# Variants of a minibinder against a Sulfitobacter gene transfer agent family protein

The target is a gene transfer agent family protein from Sulfitobacter, or possibly one domain of it.

Target sequence: MPITASAPAGGTIEQLGGESRPLVLRNGEIERFERQHNIGFFTVVESLFGKGDAPQVRHCRDLIALGLVGGGLPDRTADKIVDDLPPHENPRIRSMAMDLVGAIYLSEEDKKKDAELAGSSPKTGRKATTRKRKSKAQSLQD

Starting binder: SEEDYIRRRLRFLRRFYSKLRRMVRKLRSGSMSPDERRREREKLRFLYFLFIALVEEALRRFGEEGDEEIEEIAEQAREIKRLVEEVDQ

Predicted starting complex, target first:
């Protein structure tokens, strides 16, 4: 039986410890993070997403470890997986942490609204597929 | 693979874009109380901040000329910027 890896609701999937593993941060993991680091979660979110100083590496790593715990791994296993990542992985760890936090806000409510649109009455119209061809991706700060 | 990771992340960003579009549409409908509108605008600003940062990170890591999906998400980010600015009037 193949295990089909799909992201949990409000979470992500990452290649960690040689496998595709689900990550999710729920209220319990967020509260643990705040107690463990004595810092507000939103303060870390702001730095993680580019406001002010860069985030501390230990915060990024622990968001991933707690995400693995939320995804079903025992604490010790999650910690070992993240501890085994060498320092040159820290930019990737930051990027994964950004995804994980972002995923919190793509909730089950959003899936439900998408399903309601798809499953609404027989009057559901067909969506036209529009191809948009633009030559270059430009900085958003133009 | 690196390609699989890139495509998965772009699908994630498109879902974020869709959510932001729905929020803008809701704010434009004019059916909210002043308090509901204020709260929804605050949520929109926060999620917009996250989305723009996520798109910029994707462009920095994976942006290459000619990739249609990457160009599309960059266009979607510019569209969201215009829409959010219009709602903030």

All structures and binding outcomes here are computed predictions, and none has been measured.

## 1. Arg14→Asn

Q: If the starting binder carried Arg14→Asn, would its predicted binding get stronger?

A: No, it would stay about the same. On binder helix 1, neither arginine nor asparagine keeps a steady contact with the target, although the pose shifts. The starting binder remains the working design.

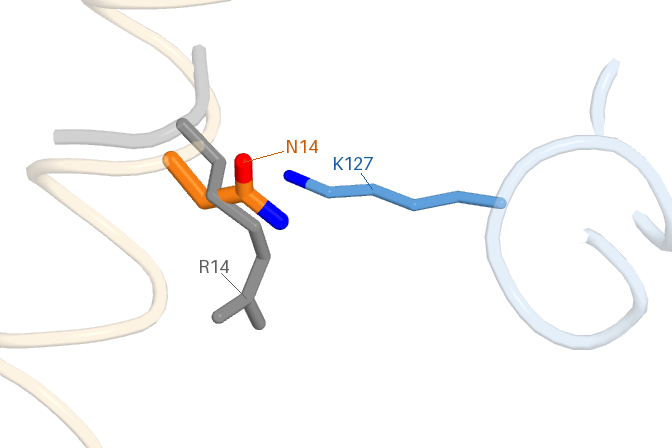
Arg14→Asn with target Lys127, showing the old side chain in gray, the new in orange and the target residue in blue. Only one of the repeated predictions is pictured each time, with dashes for its possible hydrogen bonds; the text counts only contacts that most of the models share.

## 2. Ala53→Phe

Q: True or false: the Ala53→Phe variant would outperform the working design in modelled binding.

A: False, it would fall far short. Alanine on helix 2 rests against target Phe49, and the new ring also reaches target Gly50. The pose shifts, bringing some new contacts, but binder Phe16 leaves target Leu106 and binder Phe49 leaves target Glu46. The larger side chain probably keeps the helices from seating as before.

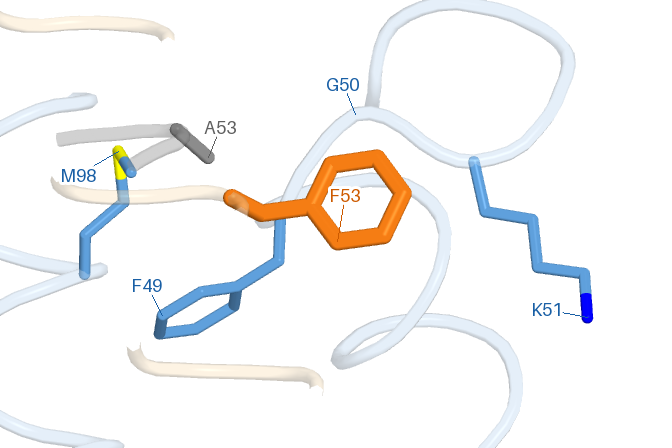
Ala53→Phe with target Phe49, Gly50, Lys51 and Met98.

## 3. Glu72→Gln

Q: Is the Glu72→Gln variant predicted to bind more strongly than the working design?

A: No, they are about equivalent. The pose moves, but this helix 3 position has no lasting target contact with or without its charge.

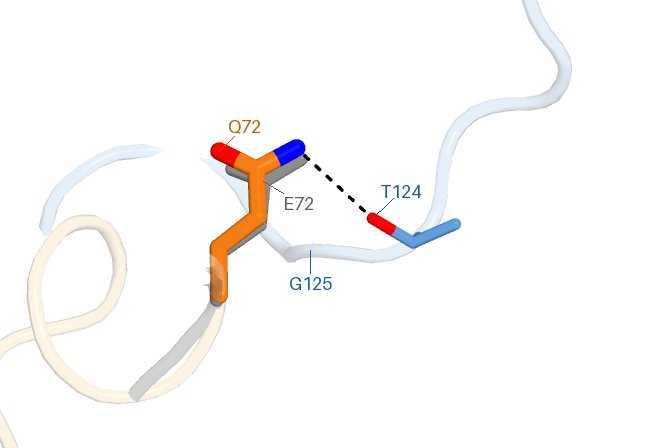
Glu72→Gln with target Thr124 and Gly125, the old binder overlaid on the new pose.

## 4. Arg9→Glu/Ala53→Ile/Ala77→Glu

Q: Which label fits the predicted effect of Arg9→Glu/Ala53→Ile/Ala77→Glu: beneficial, detrimental or neutral?

A: Detrimental. Arg9 on helix 1 has a hydrogen bond to target Ser95 and a salt bridge to target Asp99. Glutamate loses both and sets a negative charge beside that aspartate. Binder Ile53 still touches target Phe49, and position 77 on helix 3 stays unengaged. Repulsion is a plausible cause, though bulk at 53 may contribute.

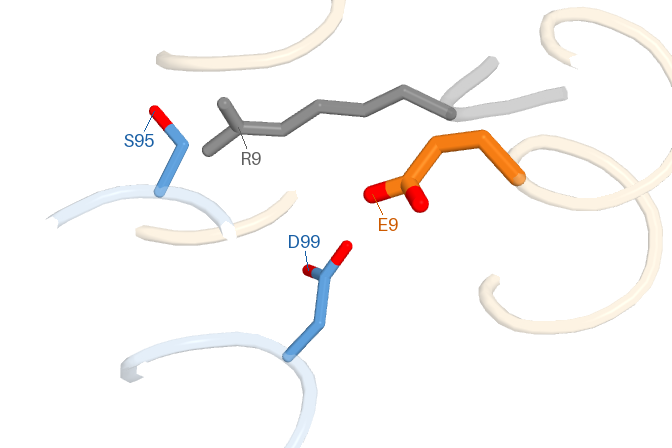
Arg9→Glu with target Ser95 and Asp99.

## 5. Arg9→Lys/Ser18→Arg/Arg21→Met

Q: If the binder carried Arg9→Lys/Ser18→Arg/Arg21→Met, would its computed binding get stronger?

A: Yes, it would. All three lie on helix 1. Lys9 preserves the bonds to target Ser95 and Asp99, Arg18 grazes target Asp114 where serine had no steady partner, and position 21 remains out of contact. In the shifted pose, binder Arg15 also meets target Lys111. A positive charge near Asp114 may help, but no replacement is isolated here. All three enter the working design.

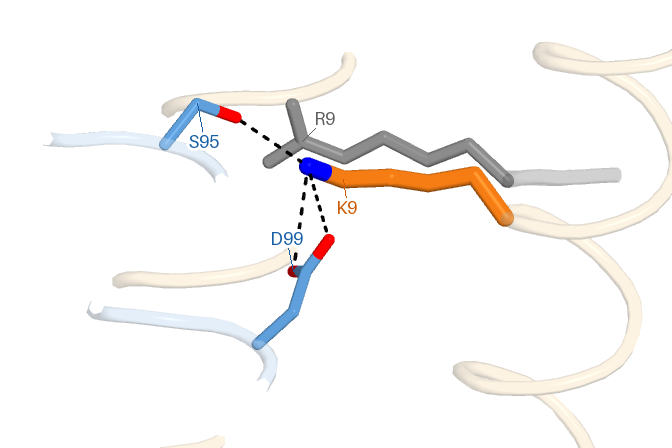
Arg9→Lys with target Ser95 and Asp99.

## 6. Phe49→Arg/Leu50→Ile/Glu57→Met

Q: True or false: Phe49→Arg/Leu50→Ile/Glu57→Met would outperform the working design in predicted binding.

A: False, the two would roughly tie. On helix 2, binder Phe49 lies against target Glu46, Phe49 and Lys51, and arginine trades that packing for a salt bridge to Glu46. Ile50 keeps leucine's contacts with target Phe49 and Tyr105, while Met57 retains target Met98 and adds Ser95. Gains and losses may cancel. The working design stays unchanged.

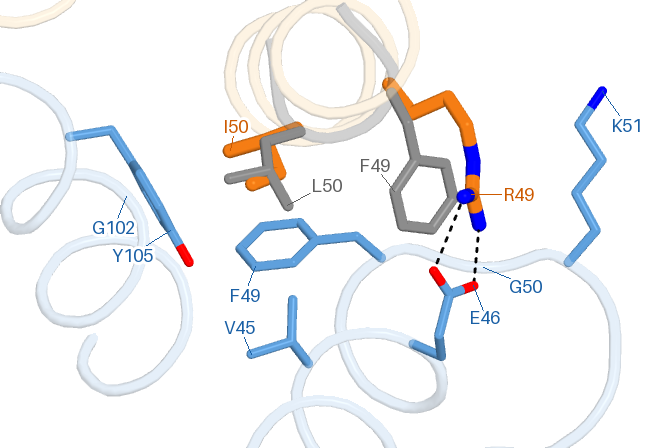
Phe49→Arg/Leu50→Ile with target Glu46, Phe49, Lys51 and Tyr105.

## 7. Arg15→Ala

Q: Is the Arg15→Ala variant expected to be a stronger binder than the working design?

A: Yes, stronger. Arginine on helix 1 touches target Leu106 and Lys111, whereas alanine touches Leu106 and Asp114. As the pose shifts, binder Arg18 reaches target Leu117 and binder Glu68 forms a salt bridge with target Arg131, though some other contacts lapse. Removing a long, positive side chain beside a lysine may let the surfaces settle together. Ala15 is carried forward.

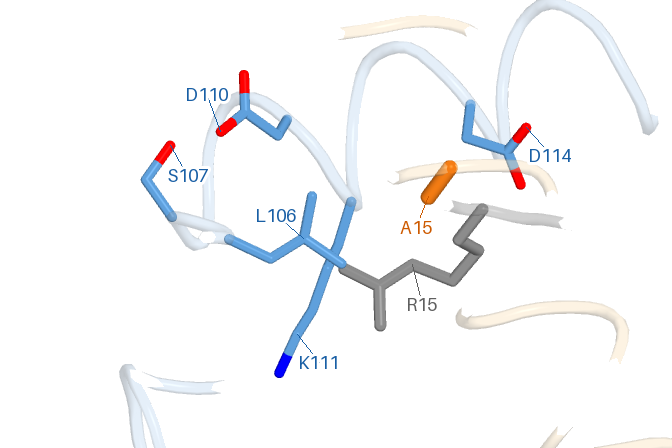
Arg15→Ala with target Leu106, Asp110, Lys111 and Asp114.

## 8. Lys9→Arg/Leu50→Ile/Ala53→Ile

Q: Is Lys9→Arg/Leu50→Ile/Ala53→Ile beneficial, detrimental or neutral for modelled binding?

A: Strongly detrimental. Binder Arg9 keeps the salt bridge to target Asp99 but lacks lysine's hydrogen bond to Ser95. Both isoleucines keep their predecessors' partners. Elsewhere, binder Tyr5 loses a hydrogen bond to target Glu14, and binder Ala15 leaves target Leu106. Crowding at 53 would fit variants 2 and 4, but the three effects cannot be separated.

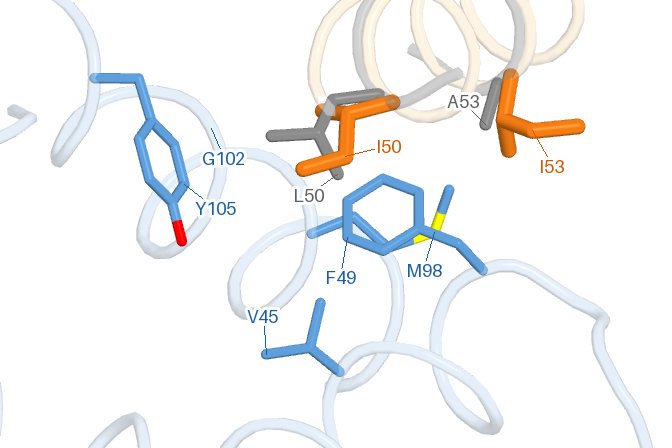
Leu50→Ile/Ala53→Ile with target Phe49, Met98 and Tyr105.

## 9. Glu57→Val

Q: If the binder carried Glu57→Val, would its predicted binding get stronger?

A: No, it would stay about level. Glutamate on helix 2 now touches target Ser95 and Met98, and valine keeps only Met98. Binder Arg61 loses its hydrogen bond to target Ser95, and binder Glu68 its salt bridge to target Arg131, at no evident net cost. The charge at 57 seems dispensable, though the working design keeps glutamate.

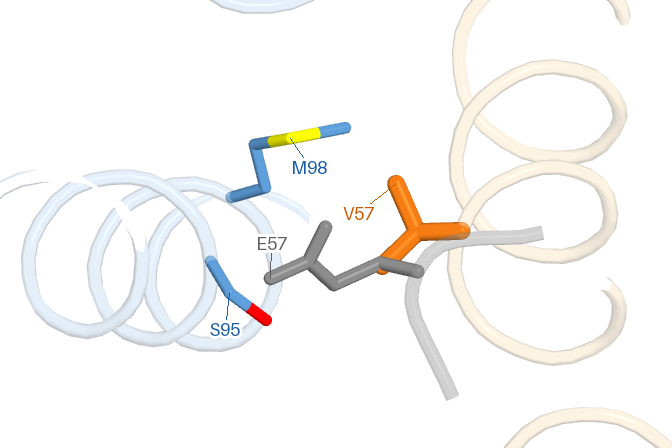
Glu57→Val with target Ser95 and Met98.

## 10. Arg22→Trp/Phe49→Leu/Glu68→Asp

Q: True or false: Arg22→Trp/Phe49→Leu/Glu68→Asp would outperform the working design in computed binding.

A: False, it would underperform by a wide margin. Trp22 on helix 1 gives up the salt bridge to target Asp110 and only brushes Lys113. Binder Leu49 loses the ring's contacts with target Glu46, Phe49 and Lys51. On helix 3, the shorter Asp68 merely skims target Arg131 and Lys134, with no salt bridge. Contacts thin out on every helix and the pose shifts, so no single cause stands out.

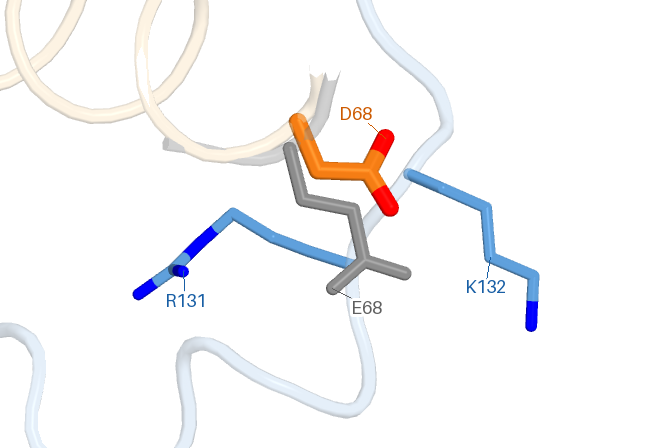
Glu68→Asp with target Arg131 and Lys132, the old binder overlaid on the new pose.

## 11. Glu57→Asn

Q: Is the Glu57→Asn variant predicted to be a stronger binder than the working design?

A: Yes, stronger. Asparagine stays against target Met98 and turns simple contact with Ser95 into a hydrogen bond. Binder Arg61 exchanges its own bond to that serine for a salt bridge to target Asp99, and binder Lys9 gains one to target Glu14, while binder Glu68 loses its bridge to target Arg131. Since valine also removes the charge yet only ties, the gain probably comes from this rearranged polar network. Asn57 joins the working design.

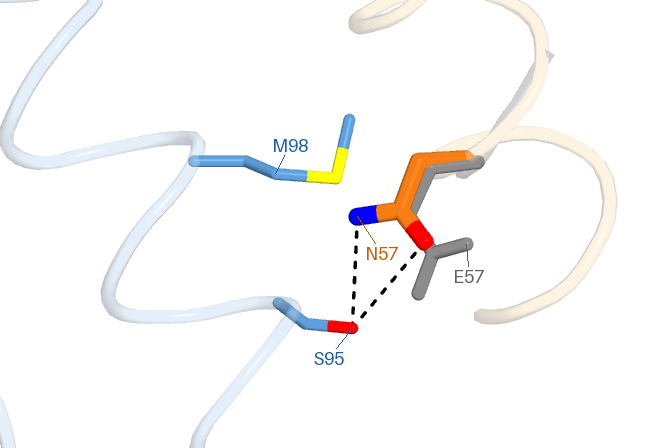
Glu57→Asn with target Ser95 and Met98.

## 12. Glu68→Leu

Q: Which label suits Glu68→Leu in the predictions: beneficial, detrimental or neutral?

A: Neutral. Glutamate on helix 3 now just leans on target Lys127, and leucine finds no steady partner. That contact apparently contributes little. Glu68 stays.

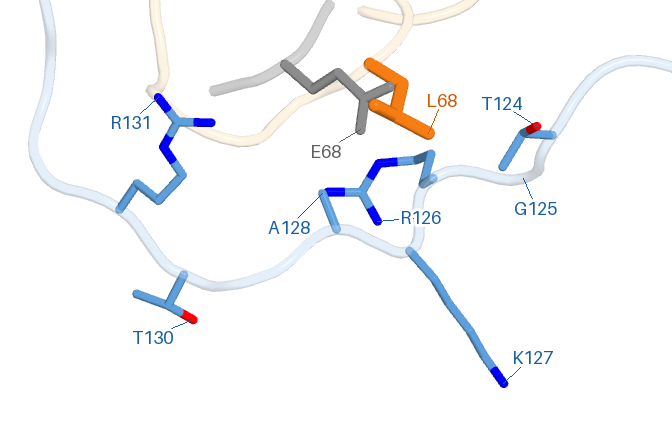
Glu68→Leu with target Arg126, Lys127 and Arg131.

## 13. Asp67→His

Q: If the binder carried Asp67→His, would its modelled binding get stronger?

A: No, it would be much the same. This position sits in a binder loop, where neither side chain holds on to the target. Asp67 stays.

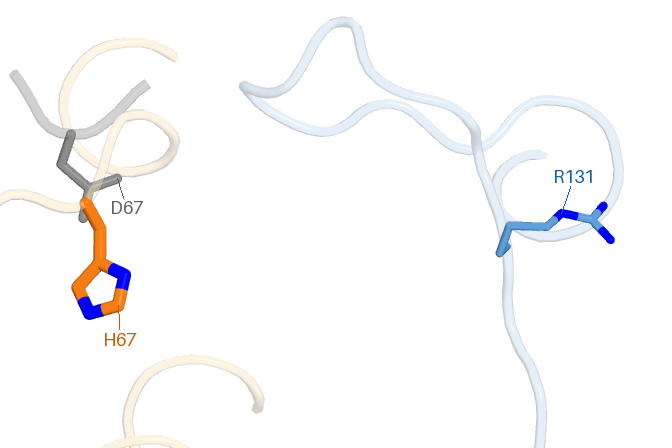
Asp67→His with target Arg131.

## 14. Arg61→Pro

Q: True or false: the Arg61→Pro variant would outperform the working design in predicted binding.

A: False, it would underperform. Proline on helix 2 loses arginine's contact with target Ser95 and its salt bridge to Asp99. The pose shifts, and binder Lys9 loses its bridge to target Glu14. Proline also lacks the backbone hydrogen bond donor that a helix uses, so distortion may add to the lost attraction.

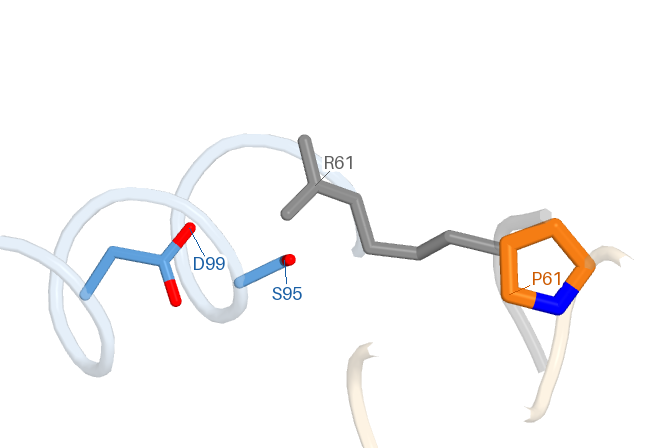
Arg61→Pro with target Ser95 and Asp99.

## 15. Leu50→Ile/Glu68→Asp/Glu69→Val

Q: Is Leu50→Ile/Glu68→Asp/Glu69→Val expected to give a stronger binder than the working design?

A: No, a far weaker one. Binder Ile50 still meets target Phe49 and Tyr105. On helix 3, Asp68 trades target Lys127 for a faint touch on Ala137, and position 69 stays unengaged. These local changes hardly explain the drop. The pose does shift, however, separating binder Phe16 from target Gly102 and breaking the hydrogen bond from binder Arg18 to the backbone of target Asp114.

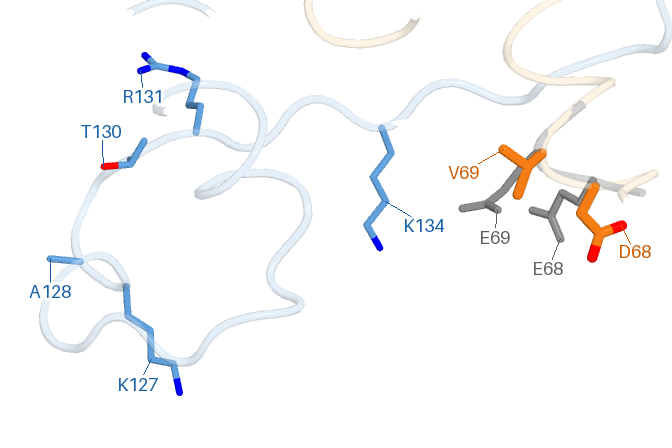
Glu68→Asp/Glu69→Val with target Lys127, Arg131 and Lys134.

## 16. Tyr5→Phe/Ala15→Leu/Phe46→Leu

Q: Is Tyr5→Phe/Ala15→Leu/Phe46→Leu beneficial, detrimental or neutral for computed binding?

A: Highly detrimental. Without a hydroxyl, Phe5 on helix 1 loses the hydrogen bond to target Glu14. Leu15 keeps alanine's partners but restores bulk against target Lys111. On helix 2, Leu46 holds target Tyr105 but loses Phe42 and Val45. Binder Arg14 and Arg18 also lose bonds to target Asp114. Any of the three replacements could contribute.

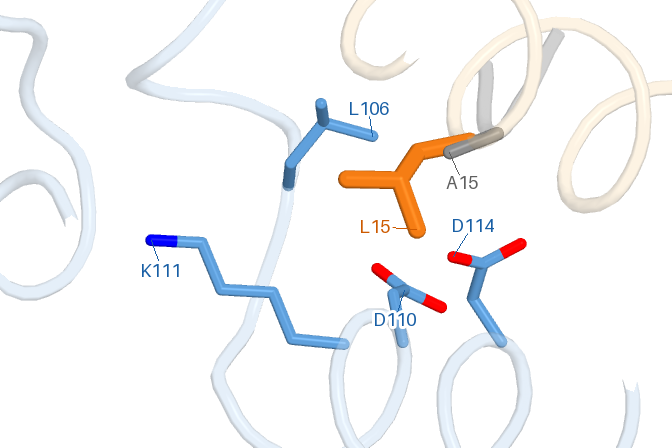
Ala15→Leu with target Leu106, Asp110, Lys111 and Asp114.

## 17. Lys9→Phe

Q: If the binder carried Lys9→Phe, would its predicted binding get stronger?

A: No, it would weaken greatly. Lysine on helix 1 bridges target Glu14 and Asp99. The uncharged ring still touches Asp99 but can pair with neither acid, and in the shifted pose binder Arg18 loses its bond to the target backbone. This suggests that position 9 needs positive charge, in line with variant 4.

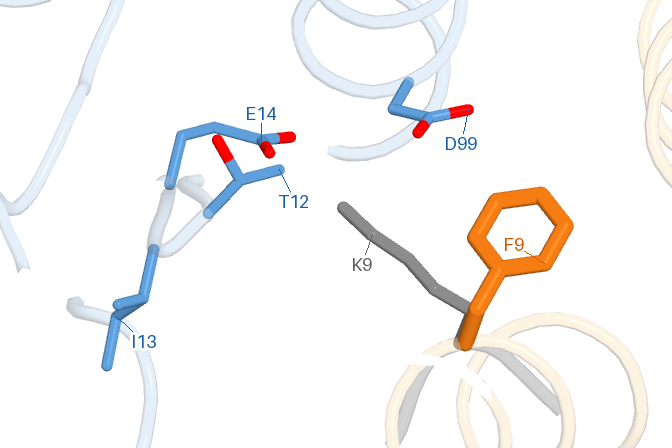
Lys9→Phe with target Thr12, Ile13, Glu14 and Asp99.

## What this target wants from a binder

The best design comes from variant 11 and carries Arg9→Lys/Arg15→Ala/Ser18→Arg/Arg21→Met/Glu57→Asn. It is predicted to bind far better than the start, with a confidently modelled interface.

Final binder: SEEDYIRRKLRFLRAFYRKLMRMVRKLRSGSMSPDERRREREKLRFLYFLFIALVENALRRFGEEGDEEIEEIAEQAREIKRLVEEVDQ

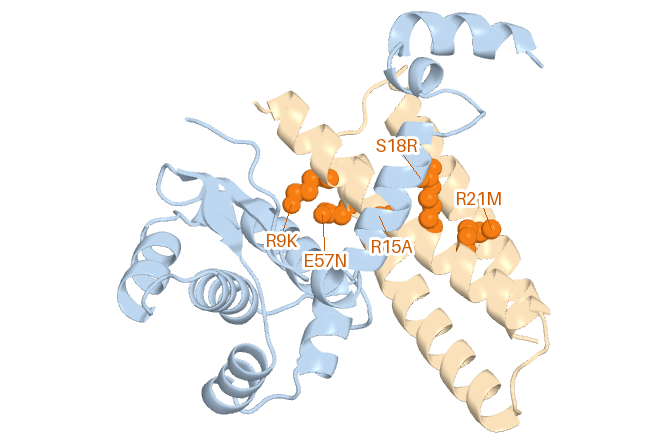
The final complex, with the target in pale blue, the binder in pale orange and side chains changed from the start as orange spheres.

The predictions favor positive side chains facing the target's acids. Binder Lys9 pairs with target Glu14 and Asp99, and binder Arg61 also with Asp99, and replacing either alone weakens predicted binding. Binder Arg14 and Arg18 meet target Asp114, and binder Lys19 and Arg22 meet target Asp110, though their individual worth is less clear. A short amide at binder position 57 suits target Ser95, and binder Tyr5 offers a hydrogen bond to target Glu14.

The modelled hydrophobic contact rests on aromatics and leucines. Binder Phe12 and Phe16 cover the target around Gly102, while binder Phe46, Leu47, Phe49, Leu50 and Leu54 cover target Phe42, Val45, Phe49, Met98 and Tyr105. None of these is tested alone, and arginine at binder position 49 is tolerated in one combination.

Alanine is favored at binder positions 15 and 53, whereas the single replacements at 67, 68 and 72 make little difference. The predictions argue against bulk at 53, proline at 61 and loss of the positive charge at 9, and, less certainly, against shrinking the rings at 46 and 49.